Scientist: The surface this nanobody covers, on a RidA family protein, is a helical stretch near the start of the chain together with the loops beside it.

The target sequence is: MSRDIILPDSSRGAYDAFHFAPGVRVGDLVVLSGQIGTTASGQIPKDAAEEFRNAWNAVGAVLNAAGLNFDAIVEYTTFHVGLREHLATFMKVRDEFIQEPWPAWTAIGVSELAVPGARVEIRVMAKRGASLRGDT

The starting nanobody is: QVQLVESGGGLVRPGGSLRLSCAASGSVSRFYIMGWYRQAPGKQRELVARISDDGSTDYADSVKGRFTISRDNAKNAVYLQMNSLKPEDTAVYYCNAPFNIYSFTDYWGQGTQVTVSS

The predicted pose of the binder on its target:
Amino acid sequence: MSRDIILPDSSRGAYDAFHFAPGVRVGDLVVLSGQIGTTASGQIPKDAAEEFRNAWNAVGAVLNAAGLNFDAIVEYTTFHVGLREHLATFMKVRDEFIQEPWPAWTAIGVSELAVPGARVEIRVMAKRGASLRGDT
Amino acid sequence: QVQLVESGGGLVRPGGSLRLSCAASGSVSRFYIMGWYRQAPGKQRELVARISDDGSTDYADSVKGRFTISRDNAKNAVYLQMNSLKPEDTAVYYCNAPFNIYSFTDYWGQGTQVTVSS
């Protein structure tokens, strides 16, 4: 069993400093570390929908670095601060990225995330060749 | 918005010295870790040195004993003293600061060229 690191050049510093990868490929499986919705300046937006969109875009960036897109997602888990307050907004934003057939999903409320002010962290499992649109 | 601005690059003869500086503009939050990477043409960007906010340092083997990293936490600034320079040190040097421990969004400077040739 061999493992490949999915590591965009822009993330090299964090990888070297904090000792975990944006993503790891094992065979056809790609496992992502949790992604959060910071702005380009590293801040959490005041608007929850903007944060959630940024988080999905961050997921997309790691998938793209692995040669995949959102239709390769087989399961995702989301960790929320204020889950019940923001769930409807999260689902509306999520639908901008995720299409039928729907992947497996678990949503969990937590008391805090490691980055102050973050409302969501998205952890994704994807599979190369899982696309239902016939991607190679 | 935060920008990292490098200075101190240039042309130097083998055995010479340069001091690189990098300072953050904008946000005043102290970076957990700051460091220097370098990239020669056709090569991958590689770690040169990094320093945490508690003063702990880490160096690439190729520069140990020749380069010294230091920082000024109040200024969010990092410095690289480069001594005994060799032609293989020729590269663009980039300042780097990861935003925090769980974000994969790093701040990067624009780079400063260091050229070591006779």

Numbering runs sequentially along each chain, not by an antibody scheme. How do the two meet?

Colleague: Every structure and binding outcome here is computed rather than measured. The binder's CDR3 loop supplies most of the contact, lying against target residues including S11, G13, A14, F18 and F20. CDR1, CDR2 and the framework add contacts along the helix.

Scientist: Each step modifies the running best, initially the starting design. What do the binder swaps S103->L and F104->W do?

Colleague: They score below the start. Binder F104 sits against target S11, F20, A21 and P22, while S103 only grazes the target. The variant cannot be placed reliably, so crowding by the larger side chains is only a guess.

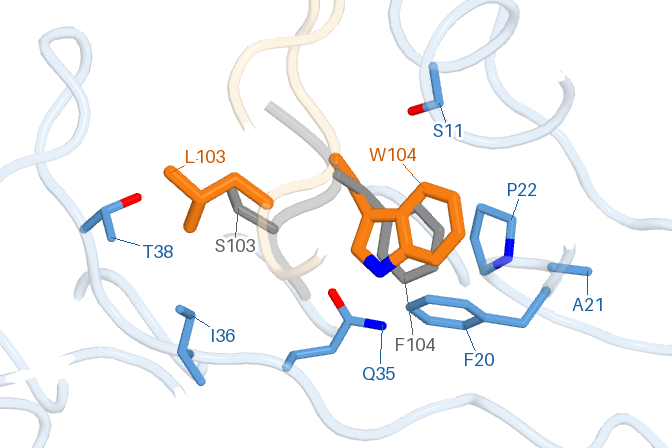
Binder F104->W and S103->L near target F20, P22 and I36, with old side chains gray, new ones orange and target residues blue. Throughout, dashed lines are the polar contacts of just the one model drawn; only those that persist from model to model count as bonds in the text.

Scientist: What about D58->E with P98->F?

Colleague: That scores about level with the start, which stays. Binder position 58 makes no lasting contact either way. F98 keeps proline's contacts with target G13, A14 and F18 and adds A17, which binder I33 loses. Binder V28 and S29 also reach target S41, without evident benefit.

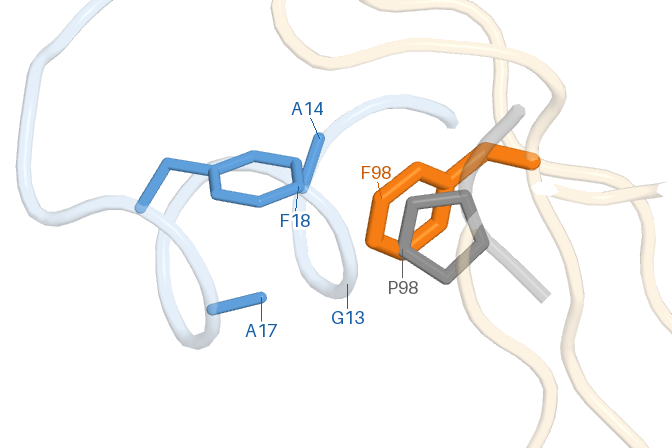
Binder P98->F beside target G13, A14, A17 and F18.

Scientist: And R50->Y, N100->D and I101->F?

Colleague: A weaker binder is expected. Binder R50 originally hydrogen-bonds to the backbone of target D16, and binder I101 rests on target F18, which N100 of the binder only brushes. With no dependable model of the new complex, the cause remains open.

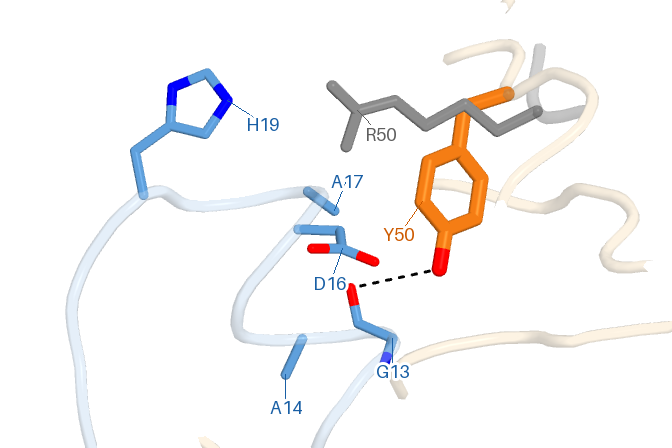
Binder R50->Y near target D16, A17 and H19.

Scientist: How do I33->F and Y107->V fare?

Colleague: They score above the start and become the running best. In CDR1, F33 keeps isoleucine's contact with target A17 and extends to F18, plausibly because a broad ring suits that nonpolar patch. Binder V107 gives up tyrosine's hydrogen bond to target S41, while binder N100 gains one to the backbone of target G42. Neither swap is tested alone.

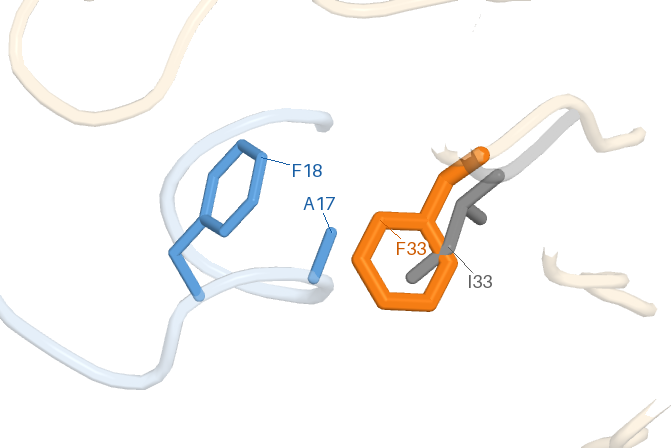
Binder I33->F beside target A17 and F18.

Scientist: From there, what about F104->H and V107->Y?

Colleague: The pair scores below the running best. Binder H104 keeps its backbone hydrogen bond to target S11 but loses phenylalanine's packing against S11, F20, A21 and P22. Binder Y107 bonds to the target backbone at A40 and S41, apparently without making up the difference.

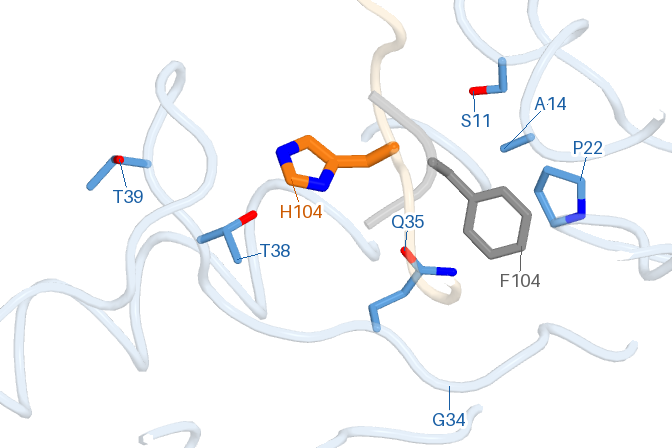
Binder F104->H with target S11, A14 and P22.

Scientist: What happens with F33->Y and D106->Y?

Colleague: This is expected to be a far weaker binder. Binder D106 hydrogen-bonds to the backbone of target G13 and A14, and a small carboxylate suits the exposed amide groups near a helix's beginning. Tyrosine probably cannot substitute, though the variant has no trustworthy placement and position 33 changes too.

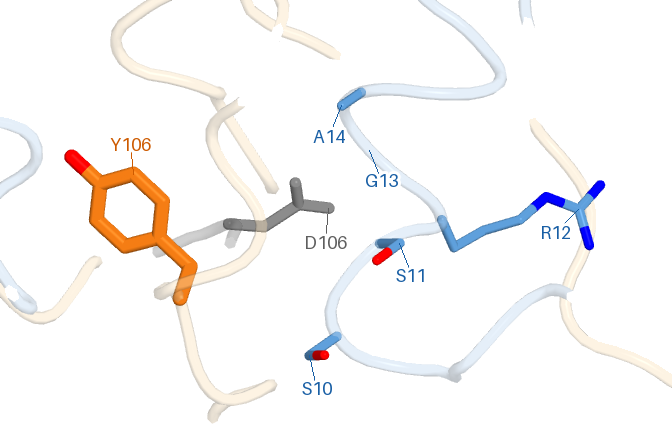
Binder D106->Y beside target S10 through A14.

Scientist: And F33->R, P98->G and I101->L?

Colleague: Together they score below the running best. Binder G98 loses proline's hold on target G13, A14 and F18. Binder R33 takes up those contacts but leaves target A17, and binder L101 keeps target F18 but not F20. The nonpolar patch seems less well covered.

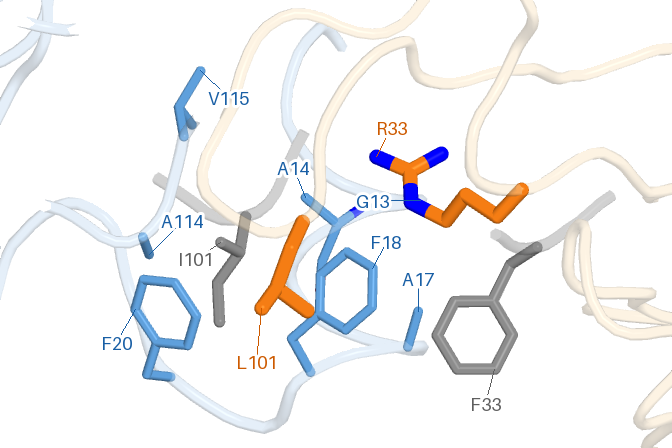
Binder F33->R and I101->L near target A14, A17, F18 and F20.

Scientist: What comes of F33->I with S103->M?

Colleague: The prediction is a weaker binder. M103 reaches target T38, A40 and G42, where serine had little contact. However, binder I33 no longer touches target F18, and binder N100 loses its bond to target G42. Those losses may outweigh methionine's added reach.

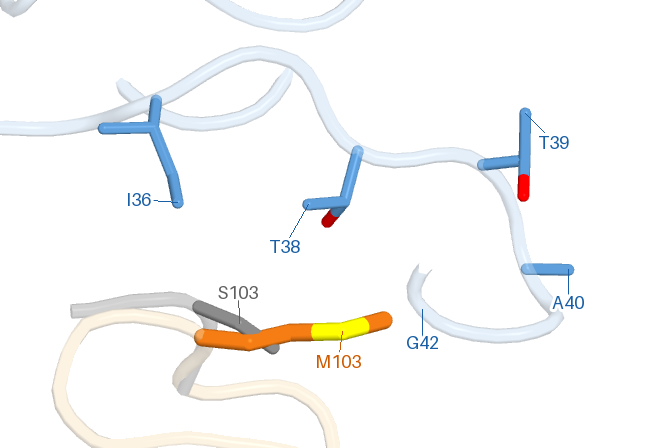
Binder S103->M near target T38, A40 and G42.

Scientist: How about N100->L, F104->I and D106->M?

Colleague: That step scores far below the running best, and its binding position is uncertain. It removes the polar side chains at positions bonded to target G42, G13 and A14, along with the ring lying against target F20 through P22. Any of these could matter.

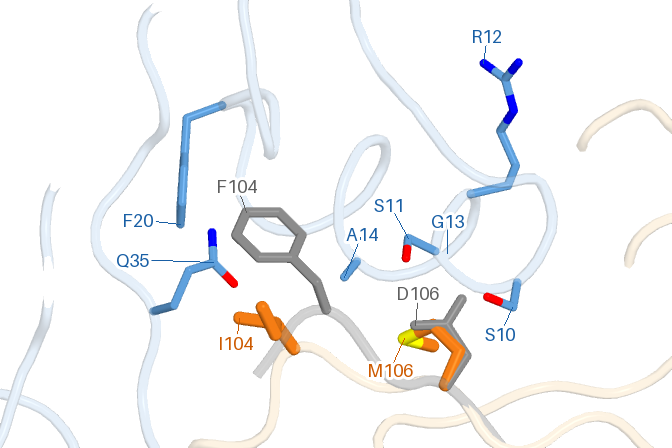
Binder F104->I and D106->M, laid onto the earlier design's pose, near target S11, G13, A14 and F20.

Scientist: Where do F33->I, P98->F and V107->Y lead?

Colleague: To a design that scores below the running best. Binder F98 covers only the target residues proline already does, and binder I33 keeps target F18 but lets go of A17. Binder V28 and S29 meet target S41, and binder Y107 bonds to the backbone of target A40, but the bond from binder N100 to target G42 disappears. Thinner coverage of the helix may be part of the cost.

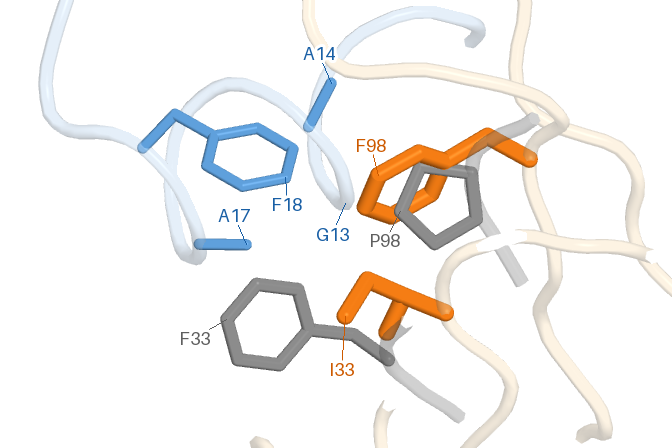
Binder P98->F and F33->I beside target G13, A14, A17 and F18.

Scientist: What do I101->N and F104->H give?

Colleague: They score above the running best and are carried forward. Binder N101 leaves target F18 and F20, touching V115 and bonding to the backbone of G42 instead. This time binder H104 retains phenylalanine's contacts, adds target A14 and Y15, and hydrogen-bonds to the backbone of F20. Histidine offers both a flat ring and polar nitrogens, but given its earlier showing, its fit seems to depend on the surrounding residues.

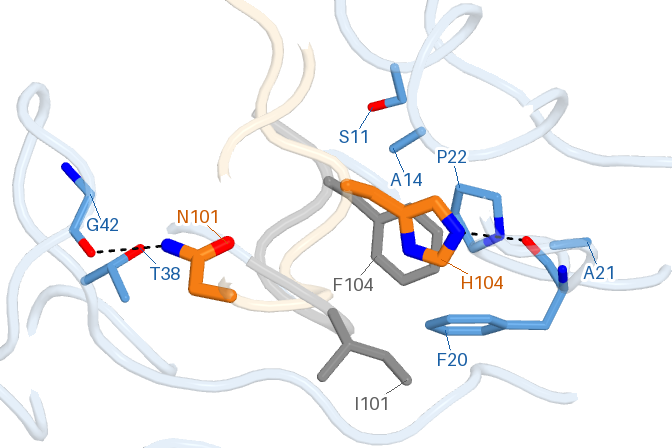
Binder F104->H and I101->N near target S11, A14, F20, P22 and G42.

Scientist: Building on that, what about R50->W and S103->H?

Colleague: A much weaker binder is expected. Before the swaps, binder R50 lies against target D16 and A17 and bonds to the D16 backbone, while binder S103 touches target I36. Rigid rings may fit these places poorly, but the new complex is too uncertain to tell.

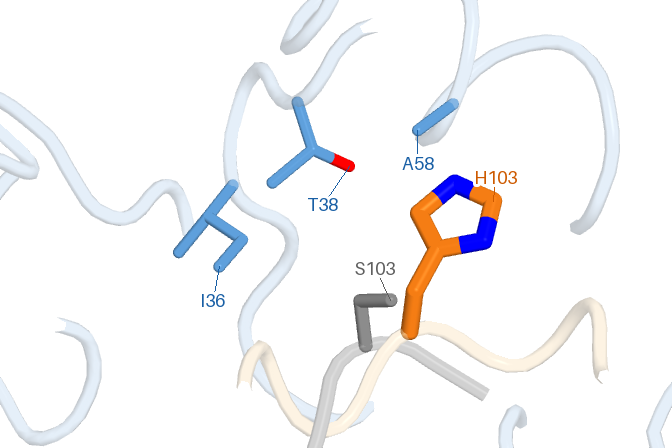
Binder S103->H near target I36, T38 and A58.

Scientist: And F99->G, S103->D and D106->E?

Colleague: They score far below the running best. Glycine removes the binder ring resting on target S41 and G42, and aspartate puts a charge beside nonpolar target I36. Binder E106 keeps its charge but may be too long for the bonds to target G13 and A14. No reliable arrangement emerges to separate these possibilities.

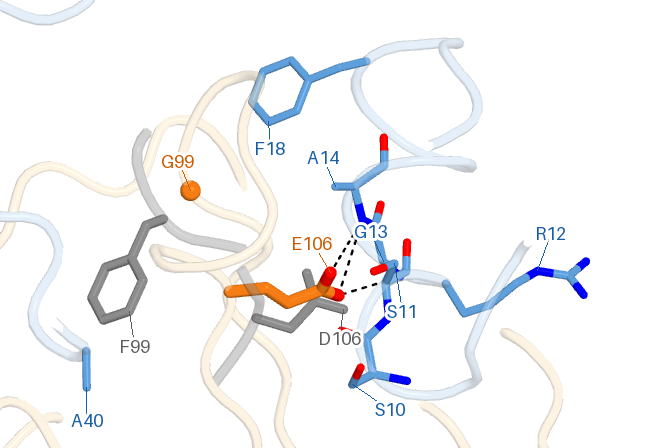
Binder D106->E and F99->G near target S11, G13, A14 and A40.

Scientist: What is the effect of F33->L with N101->S?

Colleague: The variant is predicted to be a far weaker binder. L33 holds target F18 but misses A17. Binder S101 loses asparagine's contacts with target G42 and V115 and only skims F20, and binder Y102 comes off target F18. Both new side chains are smaller and seem to fall short.

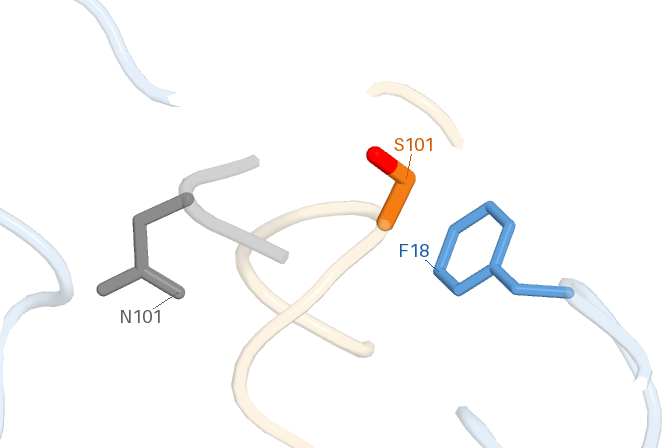
Binder N101->S near target F18, with the old binder laid onto the new pose.

Scientist: How do F33->R and D106->P compare?

Colleague: They score far below the running best, with no settled position on the target. Proline cannot reproduce aspartate's side-chain bonds to target G13 and A14, and arginine brings a charge to nonpolar target A17 and F18. Either could be responsible.

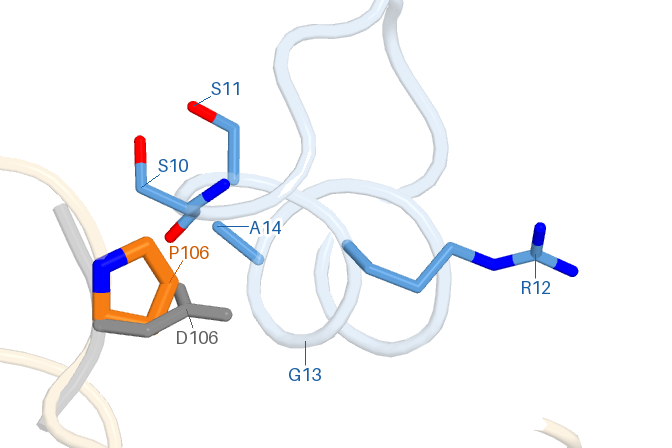
Binder D106->P, laid onto the earlier design's pose, beside target S10 through A14.

Scientist: What about P98->F, S103->N and V107->Y?

Colleague: This is expected to be a far stronger binder and becomes the running best. Binder F98 adds target A17 to proline's contacts. Binder N103 keeps serine's contact with target I36, bonds to its backbone and reaches Q35. Binder Y107 bonds to the backbone of target A40, and binder V28 and S29 engage target S41, although binder R50 releases target D16. The swaps at 98 and 107 appear earlier without a gain, so N103 or the changed neighbours may make the difference.

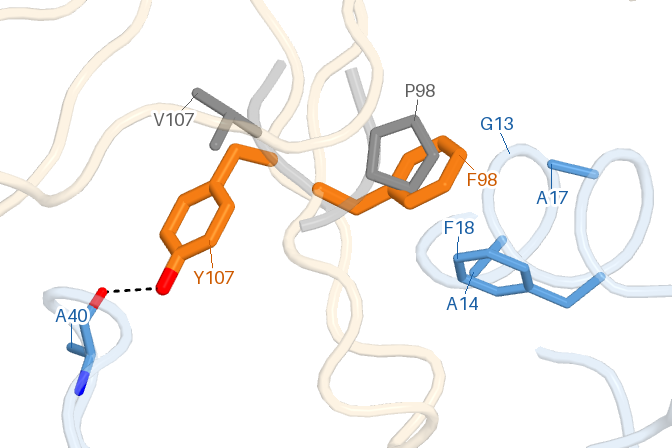
Binder P98->F and V107->Y near target G13, A14, A17, F18 and A40.

Scientist: From that design, what do Y102->R and N103->T do?

Colleague: They score far below it. Binder R102 forms a salt bridge with target E121 but loses tyrosine's contact with F18. Binder T103 gives up target Q35 and I36, and binder N101 loses the hold it has by now on target I36 and T38. One charge pair apparently cannot repay losing that loop.

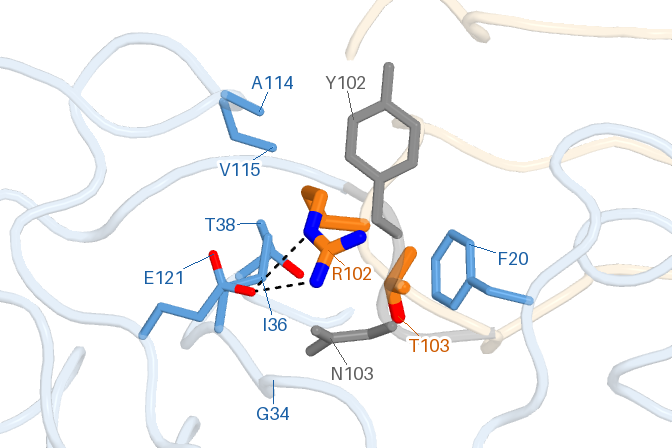
Binder Y102->R and N103->T near target F20, I36, T38 and E121.

Scientist: And N101->I, N103->S and H104->F?

Colleague: Restoring those starting residues is expected to give a much weaker binder. The hydrogen bonds to target T38 and the backbones of I36 and F20 vanish. Binder I101 moves to target F18 and A114, binder S103 hardly makes contact, and binder F104 keeps only target P22 and its backbone bond to S11. The three polar residues seem to seat CDR3 as a group.

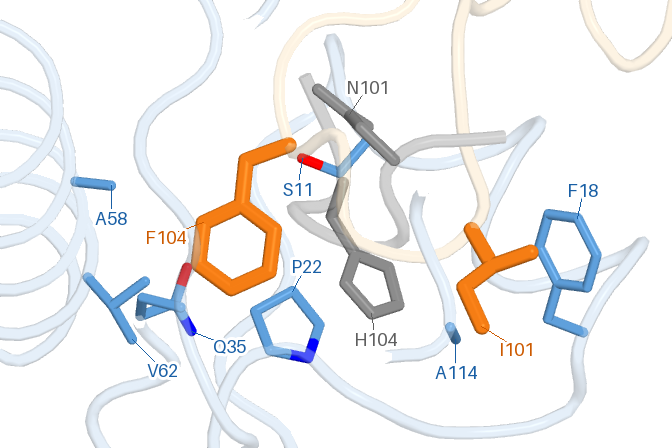
Binder H104->F and N101->I near target S11, F18, P22 and A114.

Scientist: Which design is best overall?

Colleague: The one carrying I33->F, P98->F, I101->N, S103->N and F104->H. It scores far above the start, and its interface is modelled with confidence.

Its sequence is: QVQLVESGGGLVRPGGSLRLSCAASGSVSRFYFMGWYRQAPGKQRELVARISDDGSTDYADSVKGRFTISRDNAKNAVYLQMNSLKPEDTAVYYCNAFFNNYNHTDYWGQGTQVTVSS

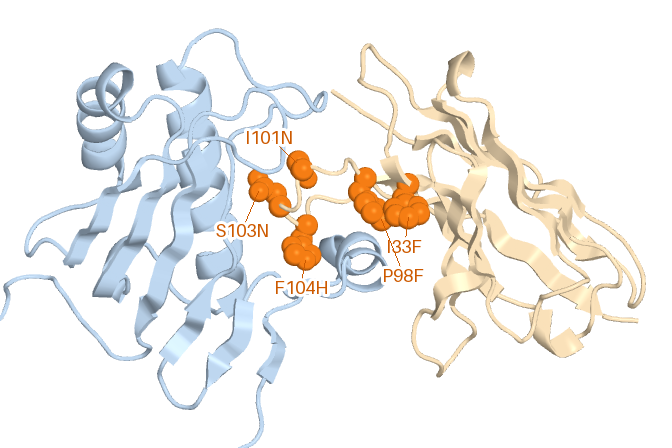
The whole final complex, with the target pale blue, the binder pale orange and side chains that differ from the start as orange spheres.

Scientist: So what does this target want from a binder?

Colleague: The predictions favor aromatic cover for the helix's nonpolar face, with binder F33 and F98 over target A17 and F18, and binder Y102 spanning target F18, F20, A114 and V115. Alongside that, they favor compact hydrogen-bonding side chains in CDR3: N101 for target T38, N103 for target I36, H104 for target F20, and D106 for target G13 and A14. Binder S29, F99 and Y107 hold the target loop from A40 to G42.

They disfavor every combination tried that replaces binder D106, F33 or R50, though those swaps never come alone. They also favor judging swaps in context, since binder F98 and H104 each appear in both lower- and higher-scoring designs.